Target, the CRISPR system Cms protein Csm2 from Mycobacterium tuberculosis: MSVIQDDYVKQAEVIRGLPKKKNGFELTTTQLRVLLSLTAQLFDEAQQSANPTLPRQLKEKVQYLRVRFVYQSGREDAVKTFVRNAKLLEALEGIGDSRDGLLRFCRYMEALAAYKKYLDPKDK

Starting nanobody, numbered sequentially along the chain: EVQLVESGGGVVQPGGSLRLSCAASGFTSGYYIMYWYRQAAGIERELIARIFFDGKTEYVDSVKGRFTISRDNSENTMYLQMNSLRAEDTGLYYCAKQNISLASNDFSIIWGQGTLVTVSS

In silico complex, binder last:
Amino acid sequence: MSVIQDDYVKQAEVIRGLPKKKNGFELTTTQLRVLLSLTAQLFDEAQQSANPTLPRQLKEKVQYLRVRFVYQSGREDAVKTFVRNAKLLEALEGIGDSRDGLLRFCRYMEALAAYKKYLDPKDK
Amino acid sequence: EVQLVESGGGVVQPGGSLRLSCAASGFTSGYYIMYWYRQAAGIERELIARIFFDGKTEYVDSVKGRFTISRDNSENTMYLQMNSLRAEDTGLYYCAKQNISLASNDFSIIWGQGTLVTVSS
Repeated sequence: MSVIQDDYVKQAEVIRGLPKKKNGFELTTTQLRVLLSLTAQLFDEAQQSANPTLPRQLKEKVQYLRVRFVYQSGREDAVKTFVRNAKLLEALEGIGDSRDGLLRFCRYMEALAAYKKYLDPKDK
Repeated sequence: EVQLVESGGGVVQPGGSLRLSCAASGFTSGYYIMYWYRQAAGIERELIARIFFDGKTEYVDSVKGRFTISRDNSENTMYLQMNSLRAEDTGLYYCAKQNISLASNDFSIIWGQGTLVTVSS
């Protein structure tokens, strides 16, 4: 069952509620890019596959992606809050072996990045 | 190889209207922010309007109520409808796109070449 709604662009508005500091969000673009980079490694593989069920190797990489998100959450409180508020660990678990599920997760991550950049345009 | 090409600039009298177009080619991302900037002679390029991929728009105070930004995602085209033009609107108008891509990890801005708008009586 997918945690990510059909209108995941609307769902990505959760960025608006993230903690703020004097000059923008506590979450930085650099911190967000780390998570985007981890996600991008799988997006390319998923796009190249025609099979609606993820191959075992790719499914294992998705499961490990959760571990990597947990690790980044442990390093930075702003990342922890972001991951929790956007329900990213739940969304990753909900992918199961679905290719479309993984692609939707990747598109949700892009929408979150778009909202962050839109709302905090001066952050590098 | 993303390219942005502006069109629709020209000479118009004060109070007149122009519609600028920005055609985008070479990219497939659906999650992007697009902009219109303008540059008057001797002044730094300034942002005047932006549009988010969900259709939300924002304008600087000097153009609010006179200019409307819009986009047609099916044709990868953005527009700027400029009404009630004034002499101070004269300048070179640029469209721009915010690069957001998982694959590129690149958040730079992509610029068009510009289209000239001259408002003269």

All structures were computed rather than measured, so every effect on binding is a prediction.

## Variant 1: L102Y

Binder residue L102, in CDR3, had no assignable contacts because the starting nanobody could not be placed reliably on Csm2. Swapped into the starting sequence, L102Y impaired predicted binding. The placement remained uncertain, so no contact explained the cost of the larger, more polar side chain. The starting sequence stayed as the parent.

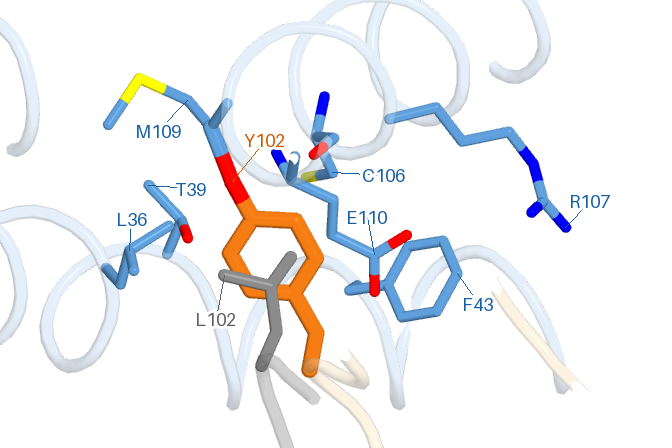
L102Y near target L36, F43 and E110, with the old side chain in gray, the new one in orange and target residues in blue. These views use one predicted model apiece and draw its polar contacts as dashes; only those that persist from model to model count as bonds in the text.

## Variant 2: F53V

F53V replaced an aromatic ring in CDR2, whose partners were unknown, with a small branched side chain. According to the prediction, it made the binder worse at holding the target. No dependable binding mode emerged, and the loss of hydrophobic surface was only a possible cause.

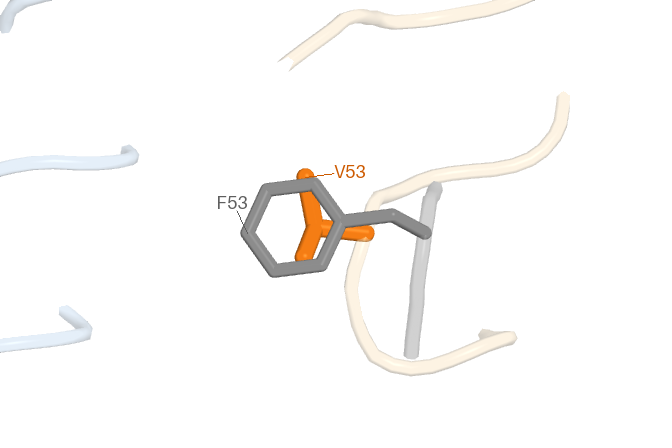
F53V, with the old binder laid onto the new pose and no target residue close enough to be drawn.

## Variant 3: N105D

N105, in CDR3, likewise had no defined partners. Once N105D was introduced, the nanobody became a weaker binder in the model, and its position was still unresolved. Aspartate closely matches asparagine in shape, which suggested that the negative charge was unwelcome.

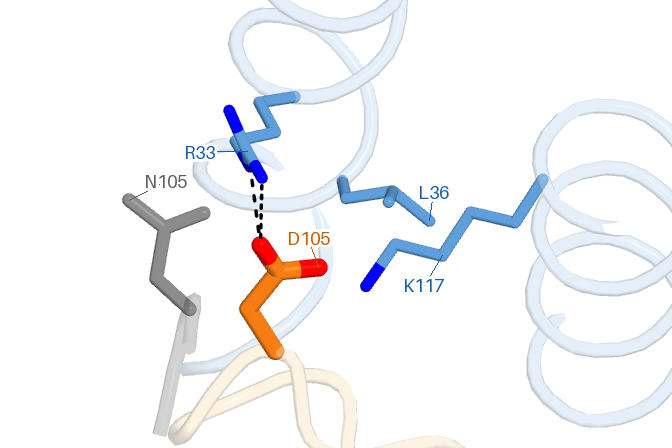
N105D, shown with target R33, L36 and K117.

## Variant 4: F107E

F107E exchanged a CDR3 phenylalanine of undetermined contacts for a flexible, acidic residue. Following the mutation, the modeled complex showed impaired binding. Either removing the ring or adding the charge could have been responsible, and the geometry was too uncertain to distinguish them.

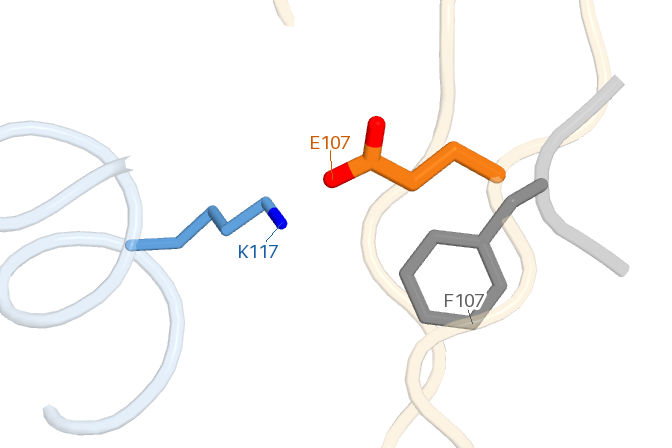
F107E and target K117, with the old binder superimposed on the new pose.

## Variant 5: Q98E

Q98 lay near the start of CDR3, with no established target neighbors. Swapped into the parent sequence, Q98E reduced predicted binding. The mutation turned a neutral amide into a carboxylate of similar size, but without a trustworthy pose its effect could not be traced to an interaction.

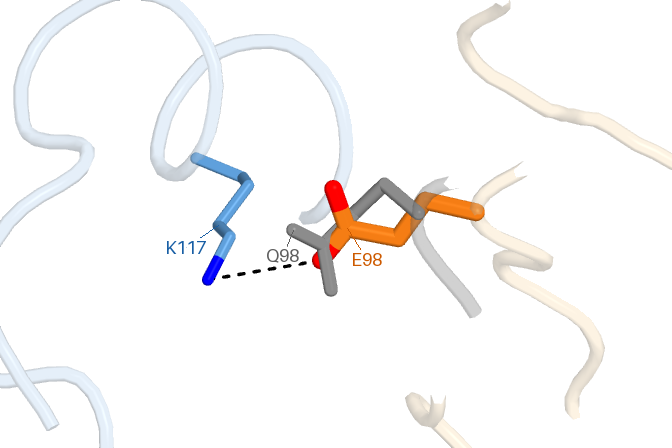
Q98E, shown with target K117.

## Variant 6: Q98Y

Q98Y placed a large aromatic side chain at the same position. According to the prediction, this left the binder less able to hold Csm2. The complex again lacked a reliable arrangement, leaving it unclear why glutamine did better than both glutamate and tyrosine.

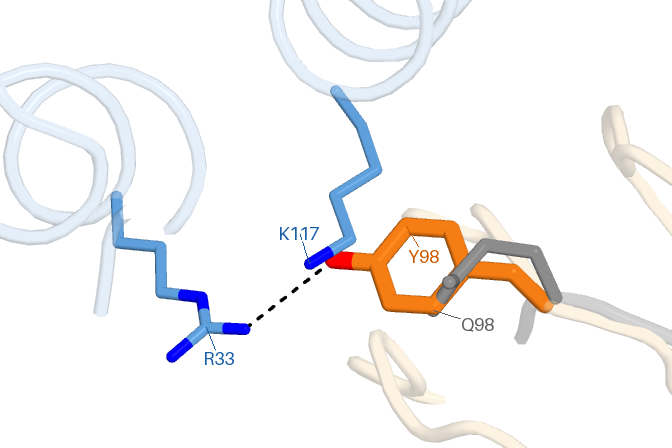
Q98Y, shown with target R33 and K117.

## Variant 7: Y31V

Y31, in CDR1, had no assignable partners in the still unchanged parent sequence. Once Y31V was introduced, the nanobody was predicted to bind more weakly. Contacts could not be assigned to valine either, although the result was compatible with a need for a broad aromatic surface here.

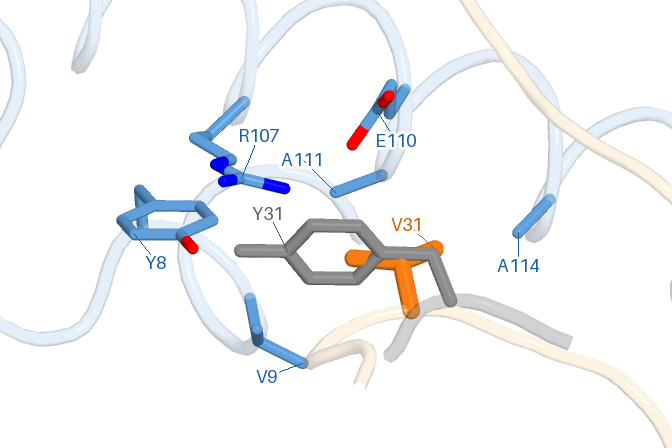
Y31V among target Y8, V9, E110, A111 and A114.

## Variant 8: N105V

N105V replaced the polar CDR3 asparagine, whose contacts were undefined, with a nonpolar residue of similar size. Following this mutation, the complex showed improved predicted binding.

The nanobody now adopted a well-defined pose, in which V105 rested against target R33 and L36 and formed a backbone hydrogen bond to R33. Valine probably suited the nonpolar surface offered by the leucine and the aliphatic stem of the arginine, consistent with the poorer result for aspartate. N105V was carried forward.

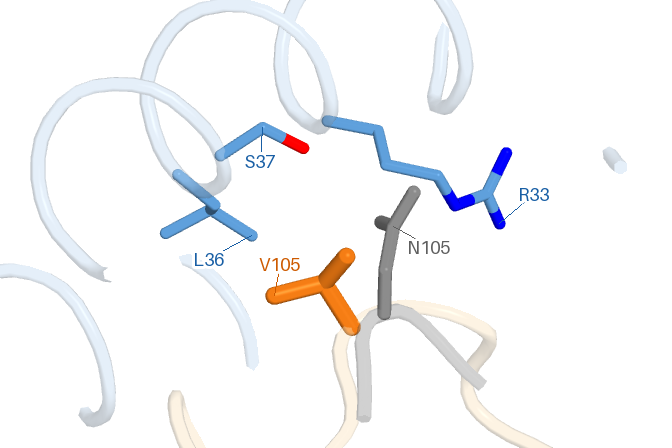
N105V beside target R33, L36 and S37.

## Variant 9: I100Y

In the new parent sequence, CDR3 residue I100 lay against A113, A114 and K117 on a target helix. Swapped into this background, I100Y severely impaired predicted binding, and the nanobody could no longer be placed with confidence. The two small alanines probably let the helix approach closely, leaving too little room for a tyrosine ring. I100 was retained.

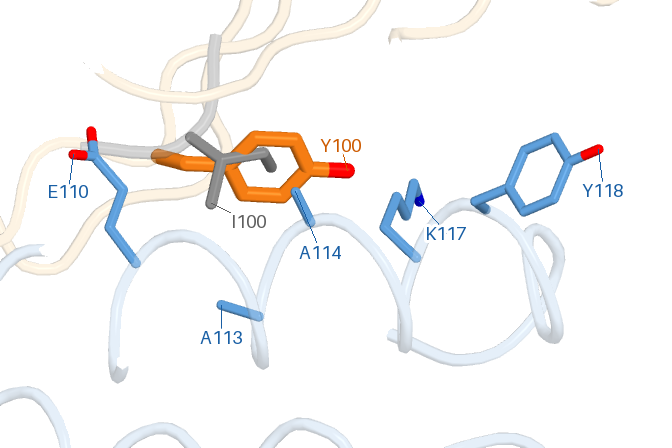
I100Y, shown with target A113, A114, K117 and Y118.

## Variant 10: R50W

R50, in CDR2, contacted target Y118 and P121 and donated a hydrogen bond to the Y118 backbone. According to the prediction, R50W made the binder far better at holding the target.

Tryptophan preserved all of these interactions. Elsewhere, binder framework residue L47 gained contacts with target loop residues P121 and K122, and binder K56 met target Y118. Binder D54 lost both an unfavorable proximity to the like-charged target E13 and a hydrogen bond to target Y115, while binder F107 left target A113. The rigid indole probably offered tyrosine and proline a better packing surface while still supplying a hydrogen bond donor, although the surrounding adjustments may also have contributed. R50W joined N105V in the parent sequence.

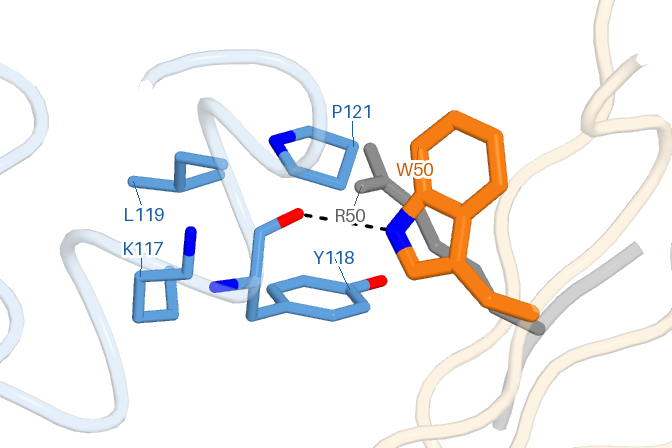
R50W beside target K117, Y118, L119 and P121.

## Variant 11: Q98A

Binder Q98 made only glancing contact with target K117. Once Q98A was introduced, the nanobody became a weaker binder by prediction.

Alanine still grazed K117, but the backbone hydrogen bonds from binder T57 to target Y118 and from binder V105 to target R33 disappeared, as did the contact of binder K56 with Y118. New packing, including binder A103 against target F43, evidently did not compensate. Since all three replacements fared worse, glutamine may have supported the loop's shape, and it was kept.

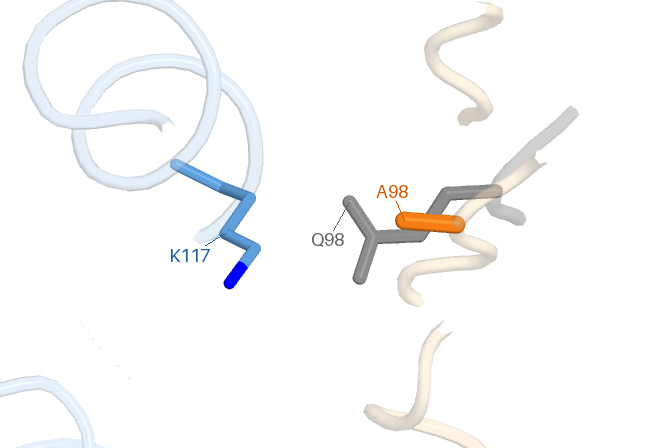
Q98A, shown with target K117.

## Variant 12: Y35T

Y35, in CDR1, only brushed target P121. Following Y35T, the modeled complex showed greatly impaired binding.

Threonine made no persistent target contact, and the pose shifted. Binder Y31 left target A111 and A114 for Y8 and the backbone of R107, while binder I33 lost target K117. The tyrosine at position 35 may therefore have braced the binding loops, a role its slight direct contact would not reveal.

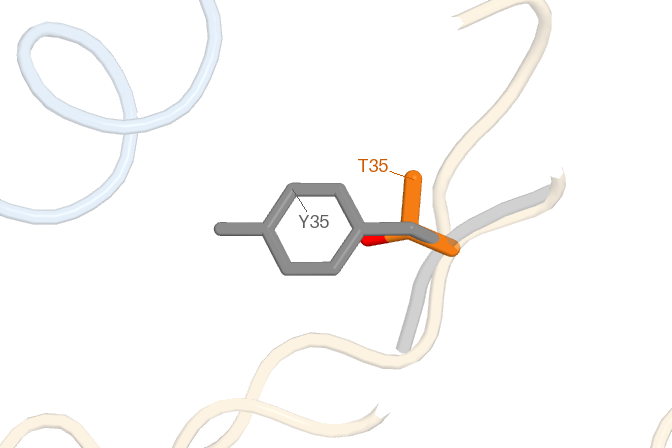
Y35T, with the old binder overlaid on the new pose and no target residue near enough to show.

## Variant 13: L102F

Binder L102 nestled among target L36, T39, A40, F43, C106 and E110, with a backbone hydrogen bond to E110. Swapped into the parent sequence, L102F weakened computed binding.

Phenylalanine kept the same partners. Binder L47 lost target K122 and binder V105 lost target L36, though other interactions formed, including binder F107 against target R33. These mixed changes gave no clear explanation, but the earlier L102Y result also suggested that this site accommodated leucine better than an aromatic ring.

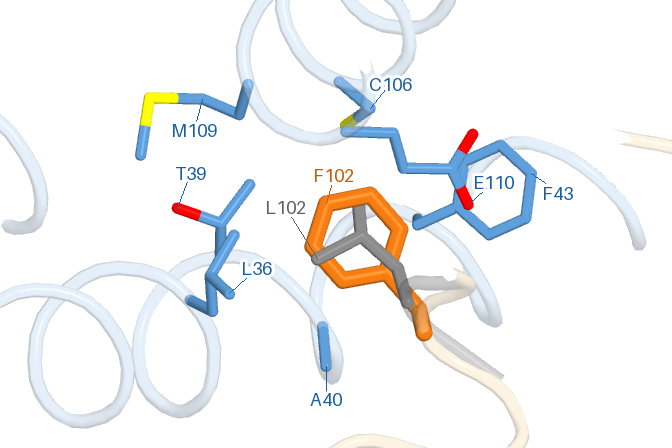
L102F among target L36, T39, A40, F43, C106 and E110.

## Variant 14: T57V

T57, in CDR2, formed a hydrogen bond to target Y118 through its backbone. According to the prediction, T57V made the binder no better or worse at holding the target.

The bond persisted, as expected for an interaction that did not use the threonine hydroxyl. Additional contacts elsewhere, including a hydrogen bond between binder D54 and target Y115, brought no evident benefit. The parent sequence kept threonine.

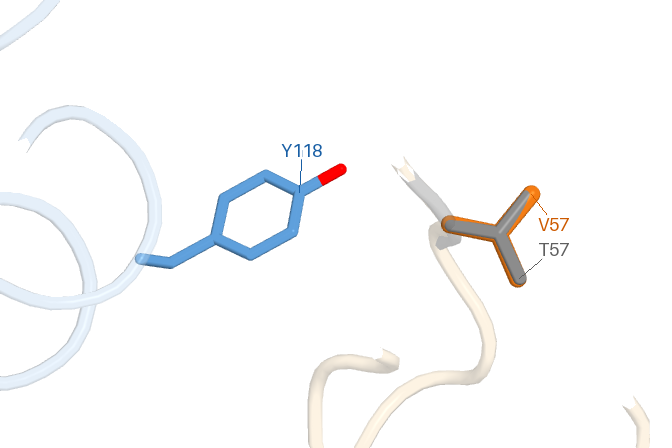
T57V beside target Y118.

## Variant 15: I100V

I100V shortened the CDR3 side chain that touched target A113, A114 and K117. Once it was introduced, the nanobody became neither a tighter nor a weaker binder in the model.

Valine retained both alanines but lost K117. Meanwhile, binder Y31 gained a hydrogen bond to the target R107 backbone, and binder V105 reached target S37. Taken with I100Y, this suggested that covering the alanines with a compact side chain mattered more than reaching the lysine. The mutation was not carried forward.

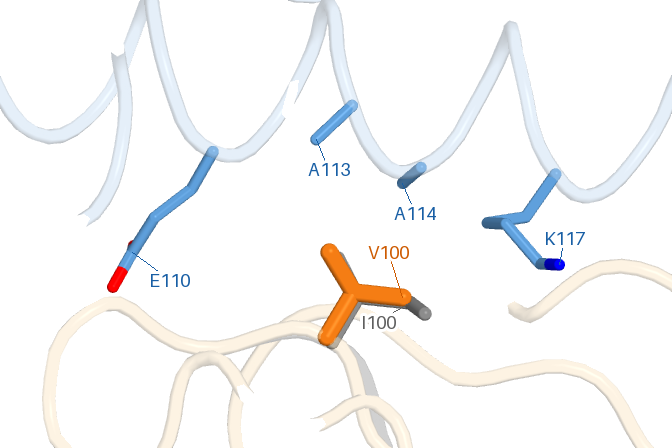
I100V, shown with target E110, A113, A114 and K117.

## Variant 16: F53L

F53, in CDR2, leaned against target V9. Following F53L, the complex showed a large drop in predicted binding and lost its well-defined pose. Leucine is also hydrophobic, and valine had fared poorly here too, so the flat shape or reach of the ring probably mattered. The modest contact with V9 did not by itself explain the size of the effect.

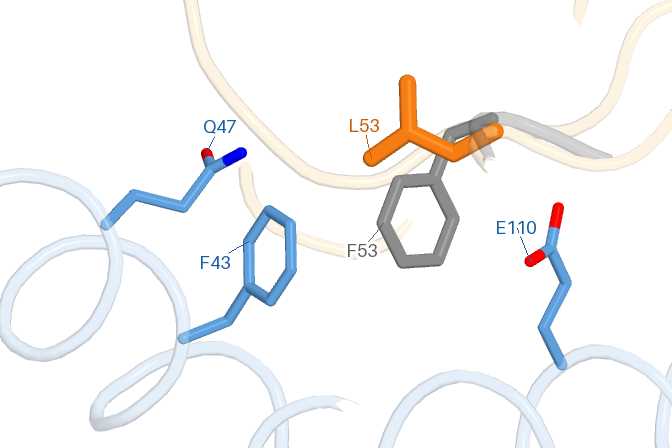
F53L with target F43, Q47 and E110, the old binder laid onto the new pose.

## Variant 17: F52S

The neighboring binder residue, F52, sat against target A114, Y115 and Y118. Swapped into the parent sequence, F52S sharply impaired predicted binding, and no reliable placement remained. A small, polar serine probably could not cover the helical surface formed by the alanine and the two tyrosines.

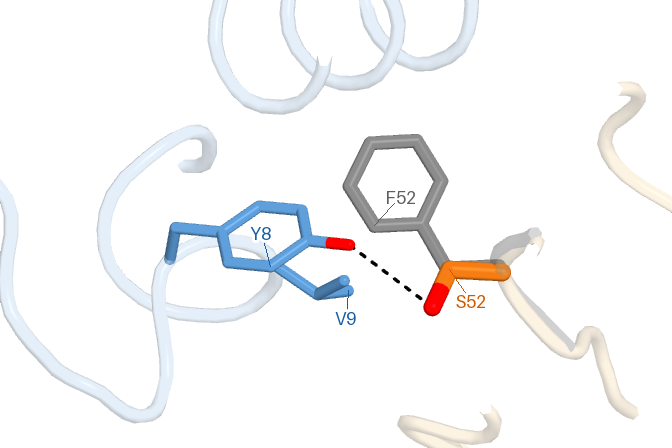
F52S with target Y8 and V9, the old binder superimposed on the new pose.

## Variant 18: Y31F

Binder Y31 contacted target V9, E110, A111 and A114. According to the prediction, Y31F, which removed only the hydroxyl, made the binder better at holding the target.

Phenylalanine touched the same residues, so no new contact accounted for the gain. This largely nonpolar patch may have favored a ring without a hydroxyl, which is costly to withdraw from water. The poorer result for Y31V suggested that the ring itself was useful. Y31F was added to the parent sequence.

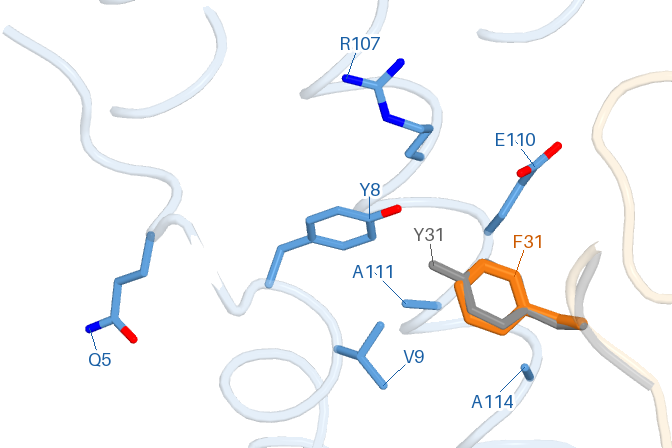
Y31F among target Y8, V9, E110, A111 and A114.

## Variant 19: F52S with F31

F52S was tested again in the parent sequence carrying F31, where binder F52 still lay against target A114, Y115 and Y118. Once serine was introduced, the nanobody became a much weaker binder by prediction, and its position on Csm2 was again uncertain. The gain at position 31 apparently could not offset the loss of this aromatic packing, and F52 was retained.

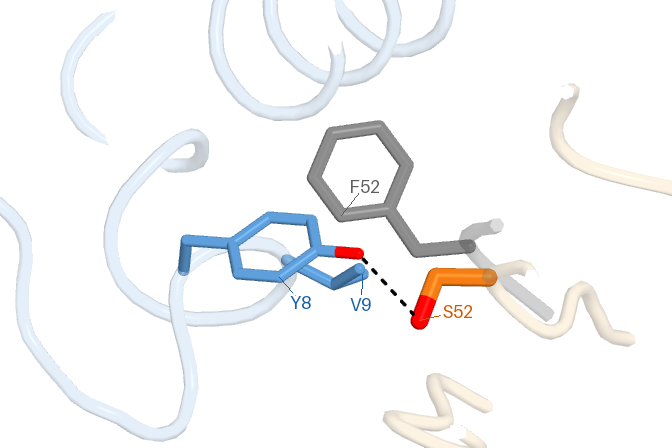
F52S in the F31 background with target Y8 and V9, the old binder overlaid on the new pose.

## Best design and predicted preferences of Csm2

The best design combined Y31F, R50W and N105V: EVQLVESGGGVVQPGGSLRLSCAASGFTSGFYIMYWYRQAAGIERELIAWIFFDGKTEYVDSVKGRFTISRDNSENTMYLQMNSLRAEDTGLYYCAKQNISLASVDFSIIWGQGTLVTVSS

Its predicted binding was far better than that of the starting nanobody, and its interface was modeled with confidence.

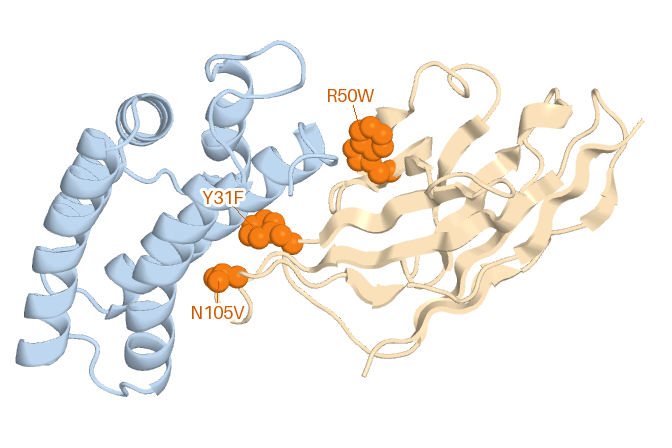
The whole final complex, with the target in pale blue, the binder in pale orange and side chains that differ from the start as orange spheres.

The predictions favored aromatic residues in CDR1 and CDR2 against the target surface spanning V9, E110 to Y118, and P121. Phenylalanine was preferred at binder positions 31, 52 and 53, and tryptophan at 50 combined packing with a hydrogen bond to the target backbone. Target Y118 was a focal point, engaged by binder I33, W50, F52, K56, T57 and E58. Binder K56 also formed a salt bridge with target E13, although its contribution was not tested.

In CDR3, the predictions favored aliphatic side chains of moderate size: isoleucine or valine at 100 over target A113 and A114, leucine at 102 among target L36, F43 and C106, and valine at 105 against target R33, L36 and S37. Binder F107 extended this surface to target T29, L36 and K117.

Binder position 57, which bonded through its backbone, accepted threonine or valine, whereas Y35 and Q98 were best left intact despite their minimal target contact. The predictions disfavored aromatic bulk at binder positions 100 and 102, acidic residues at 98, 105 and 107, and removal of the rings at 31, 35, 52 and 53.